# Fitting an antibody to the mixed surface of an HxlR-type protein

How can one binder satisfy a surface that is both charged and oily? Charged side chains need polar partners when they are buried, while hydrocarbon needs a close fit that excludes water. This site, on an HTH hxlR-type domain-containing protein from Bacillaceae, sets glutamates and a lysine among leucines, prolines and a tyrosine.

Target sequence: MDQKKICPRFEKALKILNHRWNTLLIFQLLDGPQRYSVIKNQLNISSRVLTERLKELETEEIVLRTVIPSTPVVIEYELTEKGYALAPVLKAIEQWSSEWVAITEK

Starting antibody Fv: VH: QVQLVQSGAEVKKPGSSVKVSCKVSGGTFFTRSINWVRQAPGQGLEWMGRIISAADYLNYAQKFQGRVTITADESTSTAYMELSSLRSEDTAVYYCARLYGGNGFGIWGQGTMVTVSS VL: DIQMTQSPSSLSASVGDRVTITCQASQDITKSANWYQHKPGKAPNLLISDASKLQTGVPSRFSGSGSGTHFTFTISSLQPEDIATYYCQHYRVSRPTTFGQGTKLEIK

In silico complex, binder last:
Amino acid sequence: MDQKKICPRFEKALKILNHRWNTLLIFQLLDGPQRYSVIKNQLNISSRVLTERLKELETEEIVLRTVIPSTPVVIEYELTEKGYALAPVLKAIEQWSSEWVAITEK
Amino acid sequence: QVQLVQSGAEVKKPGSSVKVSCKVSGGTFFTRSINWVRQAPGQGLEWMGRIISAADYLNYAQKFQGRVTITADESTSTAYMELSSLRSEDTAVYYCARLYGGNGFGIWGQGTMVTVSS
Amino acid sequence: DIQMTQSPSSLSASVGDRVTITCQASQDITKSANWYQHKPGKAPNLLISDASKLQTGVPSRFSGSGSGTHFTFTISSLQPEDIATYYCQHYRVSRPTTFGQGTKLEIK
């Protein structure tokens, strides 16, 4: 007899967060709105992957794309309130990793 | 449903500080923003700042930067707004509010009248 | 900061009239504009979010439209209970929030 069922909403959330770049993008944007080029350079991510990931996060209403009218036009990305609601999840991962994950070792 | 219940009316002297509380009940975790808005007599609505406690996120209106401090206590589900160096023009009703029904303030506290007089 | 400039500042109309209030954003805010009704002694009441989303329990005579920098709020047939001050607002969580200066609506 199975006593535990995985909630479909939880499975969907994990699908979003299982993408390495999705979680790193959300973490990066906790600092506020950023230009595409800044995100790309900070994360050292290819343009193709960054564009795909940002589009998925927009579809999930986690990220908002903003057009700044200037010459040339500037595109910024920022978190929505739904996006900021993931901060405790990311902070818990960060806190856990600082205690339990070894990077280099003997 | 979520309810926002604010502390009671206050009378303050110029130069002092006031701290208004906003208790959240009927909601889940404190991952939602709490916004502070005031209205002085005869004036429009004026946003003062917001906090998202779980994100350590604060944003203050430029007009109040340096005089306003917004904090939260997750253990009591309460947000606070403190305004220092009070002047007579700070006499207003102060509201807390949060998103509901989309990206607008669909839930408001009942308001807290703060009167600054000598 | 993004400024919201609301027009007109006051308006007088008869019961049954169509009332229109506009709001101009100082830069493109896509659909990030909201509309509130505010009556003395009460908290503001959200009528329209995200430019055009009518809130639950709000009568269908209220509507909103627009995108970018120009937003319109309409009461299709003014009722006596619609006497209030109306505010537009820009909201994005990463930015300062701003309200328009308000439109005071009165019945002739």

Every structure and outcome here is a computer prediction, with no binding measurement behind it. HC and LC mark the antibody's heavy- and light-chain residues, numbered sequentially along each chain, and unmarked residues belong to the target. Each design is compared with the parent sequence, the best so far.

## HC Arg32Phe + HC Asp56Trp + HC Tyr57Arg + LC Ser94Pro

Problem: What follows when two charges become rings, alongside a new arginine and proline?

Solution: The set is predicted to be severely damaging, leaving no reliable pose. In the parent, HC Asp56 forms a salt bridge with Lys91, HC Tyr57 rests on Tyr84 and LC Ser94 meets Pro33. Tryptophan cannot keep that bridge, one plausible cost.

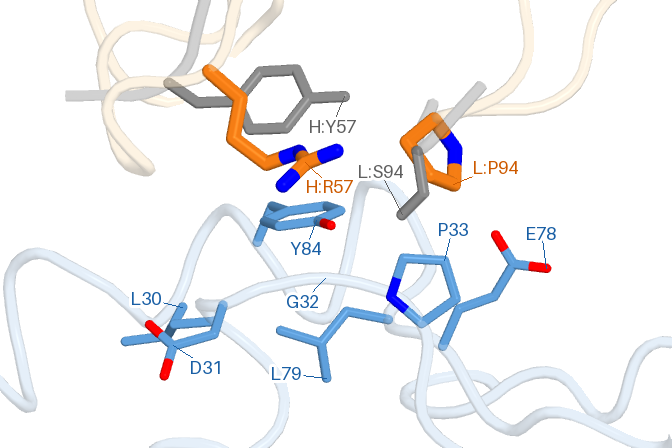
LC Ser94Pro and HC Tyr57Arg near Pro33 and Tyr84, with old side chains gray, new ones orange and target residues blue. In every panel, a dashed line is a polar contact in that particular model; only those that persist from model to model count as bonds in the text.

## HC Thr31Asn + HC Ser33Thr + HC Ala54Leu + LC Arg92Lys

Problem: Do replacements within the same chemical families matter?

Solution: This is a far poorer predicted binder, with no settled placement. HC Ser33 normally hydrogen-bonds to Glu81 through backbone and side chain, and HC Ala54 fits against Pro88, so extra bulk may crowd both. Lysine also lacks the guanidinium of LC Arg92, which hydrogen-bonds to Thr66.

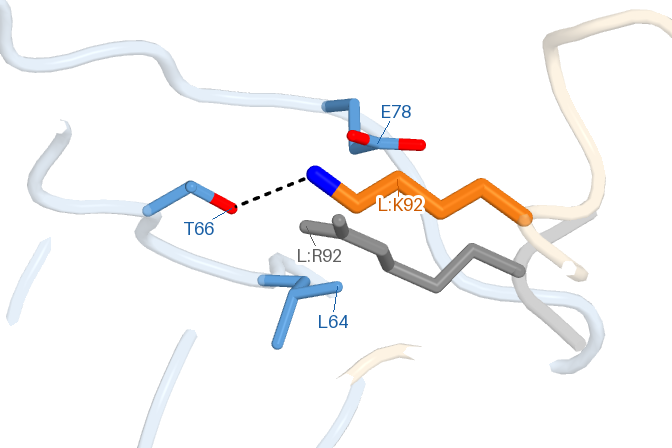
LC Arg92Lys beside Leu64, Thr66 and Glu78.

## HC Thr31Ile + HC Ser33Gly + HC Ala55Gly + HC Leu99Gly

Problem: How do three glycines and an isoleucine fare?

Solution: They are predicted to be deleterious. HC Gly33 and HC Gly99 only graze Glu81, which their predecessors bonded and covered. HC Gly55 loses a backbone hydrogen bond to Lys91, and HC Ile31 loosens from Ala85. HC Arg32 gains a salt bridge to Glu81 and HC Tyr57 reaches Leu30, apparently without compensating.

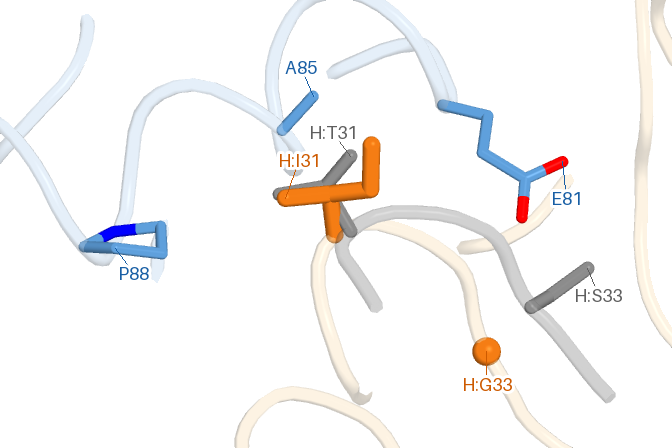
HC Thr31Ile and HC Ser33Gly near Glu81, Ala85 and Pro88.

## HC Thr31Leu + HC Ala55Leu + HC Leu99Met + LC Tyr91Phe

Problem: Does this site reward a more hydrophobic partner?

Solution: The prediction is strongly deleterious, and the complex is unresolved. Phenylalanine lacks the hydroxyl that LC Tyr91 offers Glu81, perhaps leaving that carboxylate short of partners. The leucines may also be too large beside Ala85 and Lys91.

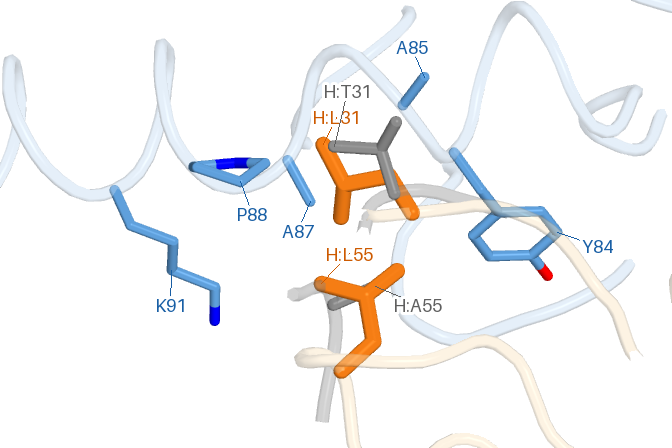
HC Ala55Leu and HC Thr31Leu near Tyr84, Ala85 and Lys91.

## HC Ile52Lys + HC Ala55Leu + HC Tyr57Phe + LC Tyr91Trp

Problem: What about exchanging rings while adding a lysine and a leucine?

Solution: A much poorer predicted binder results, without a dependable pose. HC Ile52 lies against Tyr84, where lysine might bury an unpaired charge. Tryptophan is unlikely to reproduce the geometry of the bond from LC Tyr91 to Glu81.

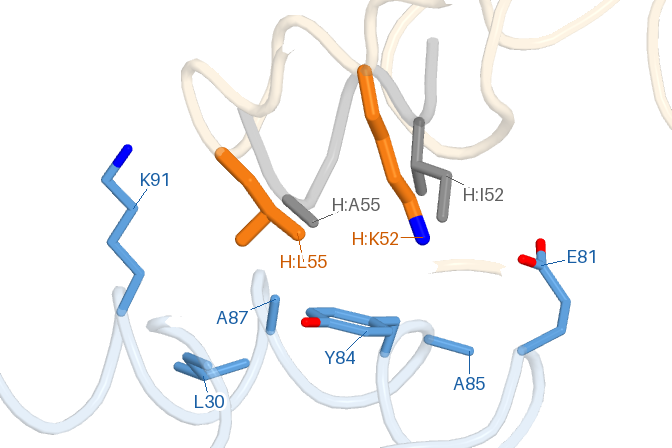
HC Ala55Leu and HC Ile52Lys around Glu81, Tyr84 and Lys91.

## HC Arg32Lys + HC Ala55Pro + HC Tyr57Trp + LC Arg95Ser

Problem: Can the loops trade two arginines for lysine and serine while taking proline and tryptophan?

Solution: These replacements are predicted to be highly damaging, and no trustworthy complex emerges. LC Arg95 pairs with both Glu76 and Glu78, which short, neutral serine cannot do. Proline restricts the backbone at HC Ala55, possibly disturbing its bond to Lys91.

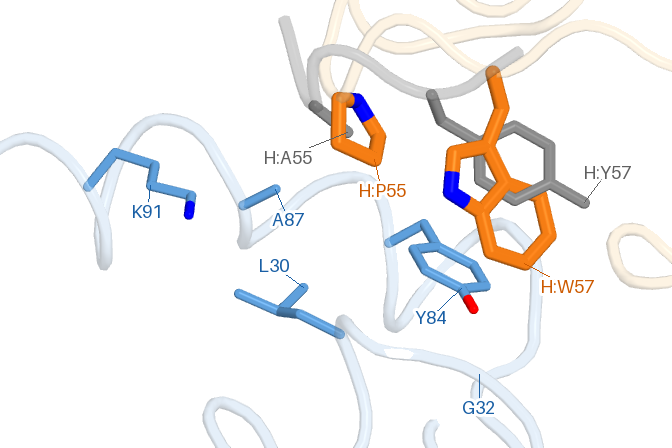
HC Ala55Pro and HC Tyr57Trp near Leu30, Tyr84 and Lys91.

## HC Thr31Arg + HC Arg32Thr + HC Ala55Pro + LC Ser94Trp

Problem: What if neighboring residues swap places, with proline and tryptophan introduced elsewhere?

Solution: Predicted binding is far poorer, with the antibody's position uncertain. Arginine and tryptophan replace small residues touching Ala85 and Pro33, so crowding is plausible, as is strain from the proline.

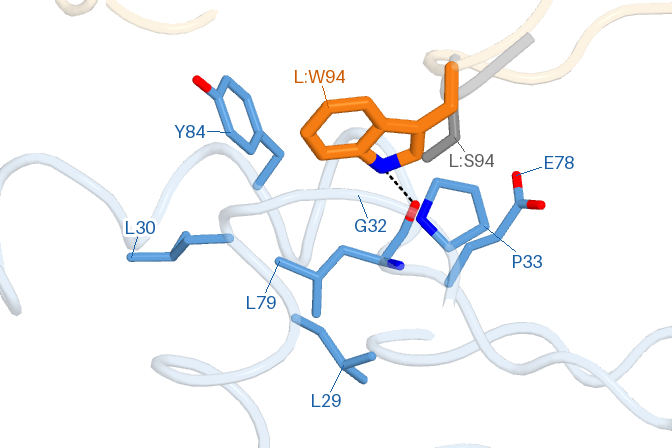
LC Ser94Trp among Leu30, Pro33 and Tyr84.

## HC Thr31Glu + HC Tyr57Trp + LC Arg92Gln + LC Ser94Arg

Problem: Does redistributing charge help when a ring is also enlarged?

Solution: The combination is predicted to be deleterious, and the antibody docks differently. HC Trp57 leaves Tyr84 for a patch including Phe27, Leu30 and Leu90. HC Glu31 moves to Pro33 and LC Arg94 to Phe27, while LC Gln92 gives up Leu64 and Thr66 and merely brushes Gln42. The new packing seems not to repay what is lost.

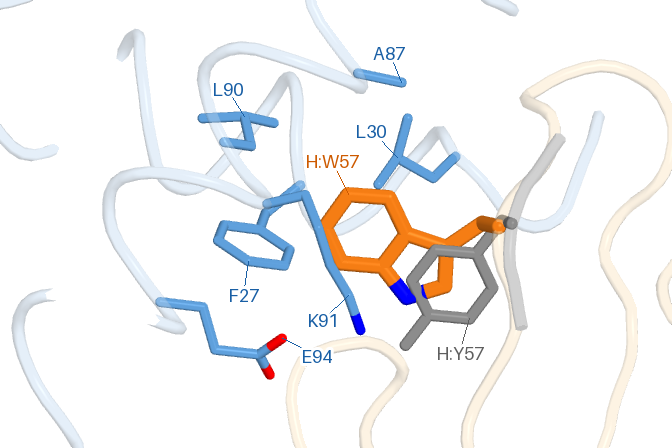
HC Tyr57Trp near Phe27, Leu30 and Leu90, with the old binder laid onto the new pose.

## HC Thr28Ser + HC Tyr57Lys + LC Ala33Val + LC Gln55Tyr

Problem: How does a lysine in CDR-H2 fare alongside replacements in three other loops?

Solution: The design is predicted to be neutral, so the parent stays. HC Lys57 lies on Tyr84 as the tyrosine did, presumably using its hydrocarbon stem, and HC Ala55 joins it there. The other three positions make no lasting target contact before or after.

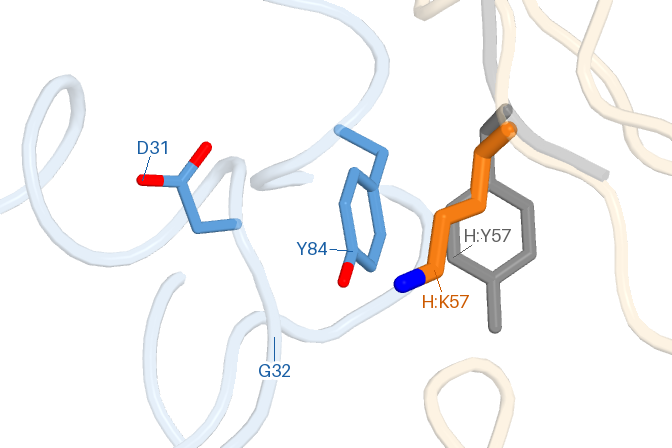
HC Tyr57Lys beside Asp31, Gly32 and Tyr84.

## HC Ala54Val + HC Asp56Phe + LC Tyr91Lys + LC Arg92Lys

Problem: Do a greasier CDR-H2 and two CDR-L3 lysines suit the target?

Solution: They are predicted to be very damaging, yielding no credible pose. Phenylalanine removes the charge that pairs with Lys91, and valine adds bulk at Pro88. LC Lys91 could in principle pair with Glu81, but any such benefit fails to rescue this set.

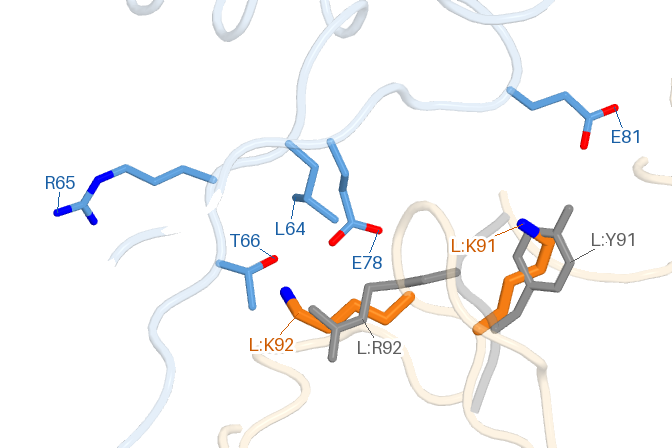
LC Arg92Lys and LC Tyr91Lys near Thr66, Glu78 and Glu81, with the variant laid onto the parent's pose.

## HC Leu99Ile + LC Arg92Asn + LC Val93Leu + LC Arg95Tyr

Problem: What comes of neutralizing two arginines and reshaping two aliphatic residues?

Solution: The result is a far poorer predicted binder that cannot be placed reliably. Glu76 and Glu78 lose their positive partner, a likely cost. Leucine may also overfill the space LC Val93 occupies against Thr80, Glu81 and Tyr84.

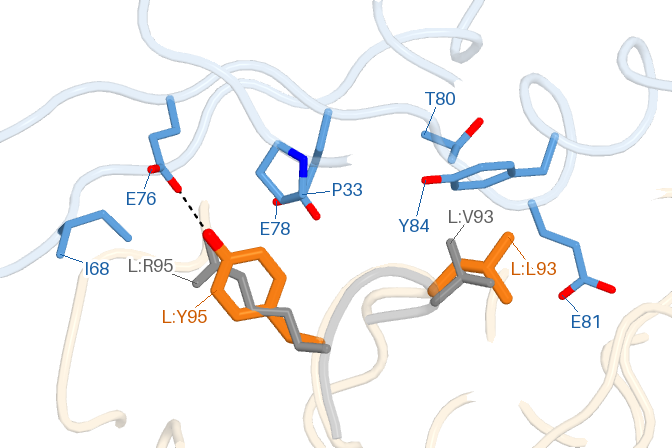
LC Val93Leu and LC Arg95Tyr near Glu76, Glu78, Thr80 and Tyr84.

## HC Phe30Ile + HC Arg32Tyr + HC Tyr57Lys + LC Thr30Gln

Problem: How does the CDR-H2 lysine fare with different companions?

Solution: This set is predicted to be beneficial and becomes the parent sequence. LC Gln30 hydrogen-bonds to the backbone of Arg65, where the shorter threonine made no steady contact. HC Lys57 trades Tyr84 packing for a bond to the backbone of Asp31, and HC Ala55 again meets Tyr84. HC Tyr32 only skims Glu81, like the arginine, and HC Ile30 stays clear. The new bonds may explain the gain, but the lysine's earlier neutral set cautions against crediting it alone.

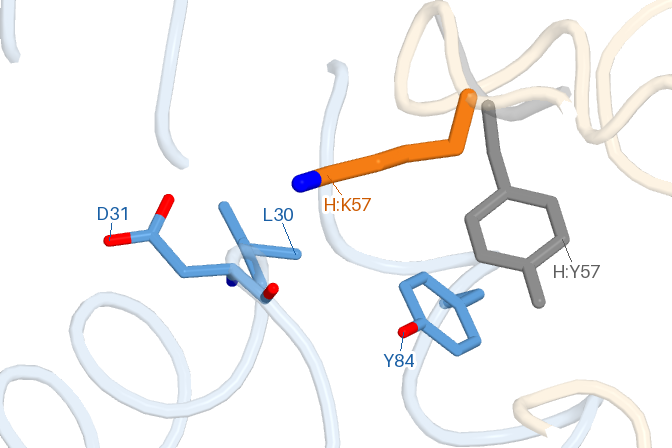
HC Tyr57Lys near Leu30, Asp31 and Tyr84.

## HC Tyr32Leu + HC Ser33Asn + LC Arg92Tyr + LC Val93Ala

Problem: Can leucine, asparagine, tyrosine and alanine build on the new parent?

Solution: The replacements are predicted to be severely deleterious, with no convincing pose. In this parent, LC Arg92 also forms a salt bridge with Glu78, which tyrosine cannot. Asparagine may misalign the bonds to Glu81, and alanine offers Thr80 and Tyr84 less surface.

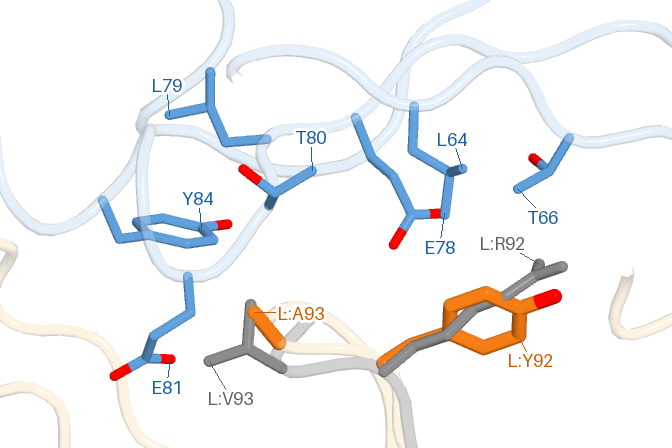
LC Val93Ala and LC Arg92Tyr near Thr66, Glu78, Thr80 and Tyr84.

## HC Thr31Ile + HC Ser33Asn + HC Ile52Val + HC Asp56Pro

Problem: What happens when all four replacements fall in CDR-H1 and CDR-H2?

Solution: Predicted binding is much poorer, and the pose is undetermined. Proline forfeits the Lys91 salt bridge, valine offers Tyr84 one carbon fewer, and asparagine again displaces the serine at Glu81. Their separate costs are unknown.

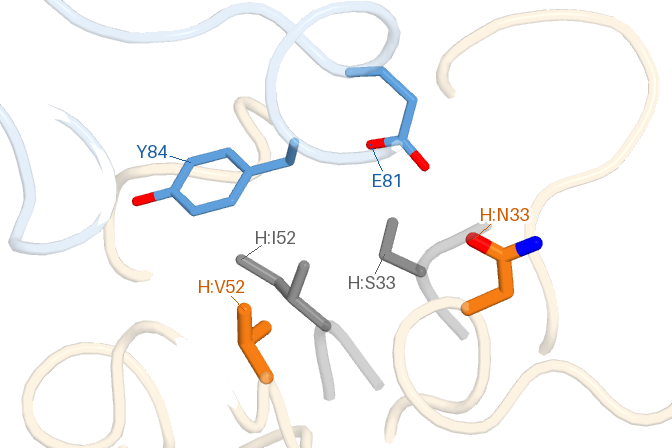
HC Ile52Val and HC Ser33Asn beside Glu81 and Tyr84.

## HC Thr31Ser + HC Tyr100Gly + HC Phe105Trp + LC Gln55Tyr

Problem: What does trimming two side chains and enlarging two others do?

Solution: It is predicted to be advantageous, and all four are carried forward. HC Ser31 only lightly touches Glu81 and Ala85, where threonine sat against Ala85, while HC Ile30 now rests on Pro88. The other three replacements have no steady target contact. They might adjust loop shape, but the contacts do not clearly explain the gain.

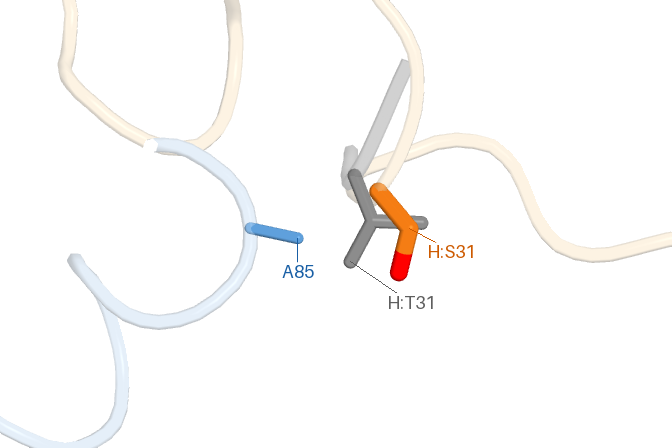
HC Thr31Ser beside Ala85.

## What the target asks of a binder

The best design combines HC Phe30Ile + HC Thr31Ser + HC Arg32Tyr + HC Tyr57Lys + HC Tyr100Gly + HC Phe105Trp + LC Thr30Gln + LC Gln55Tyr. It is a far better predicted binder than the start, with moderate confidence in its interface.

Final sequence: VH: QVQLVQSGAEVKKPGSSVKVSCKVSGGTFISYSINWVRQAPGQGLEWMGRIISAADKLNYAQKFQGRVTITADESTSTAYMELSSLRSEDTAVYYCARLGGGNGWGIWGQGTMVTVSS VL: DIQMTQSPSSLSASVGDRVTITCQASQDIQKSANWYQHKPGKAPNLLISDASKLYTGVPSRFSGSGSGTHFTFTISSLQPEDIATYYCQHYRVSRPTTFGQGTKLEIK

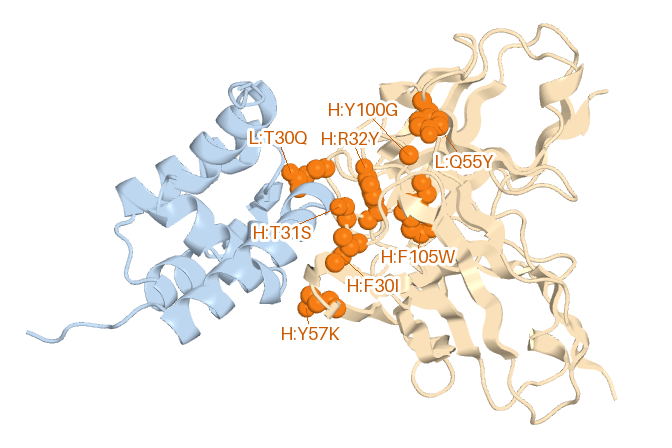
The final complex, target pale blue and binder pale orange, with side chains that differ from the start as orange spheres.

The predictions favor surrounding Glu81 with hydroxyls from HC Ser33 and LC Tyr91, backed by HC Leu99. They favor complementary charges: LC Arg95 for Glu76 and Glu78, and HC Asp56 for Lys91. Along the strand, long polar side chains fit, with LC Arg92 at Leu64 and Thr66 and LC Gln30 at the Arg65 backbone.

Tyr84 takes compact hydrocarbon from HC Ile52, HC Ala55 and LC Val93, with HC Lys57 lying against it in the final model. Pro88 takes HC Ile30 and HC Ala54, and Pro33 takes small LC Ser94.

Because replacements come in groups, these preferences are inferences. On balance, the predictions favor refining the periphery, and disfavor removing the salt bridges, disturbing Glu81's partners, or putting bulk or proline where small residues already fit.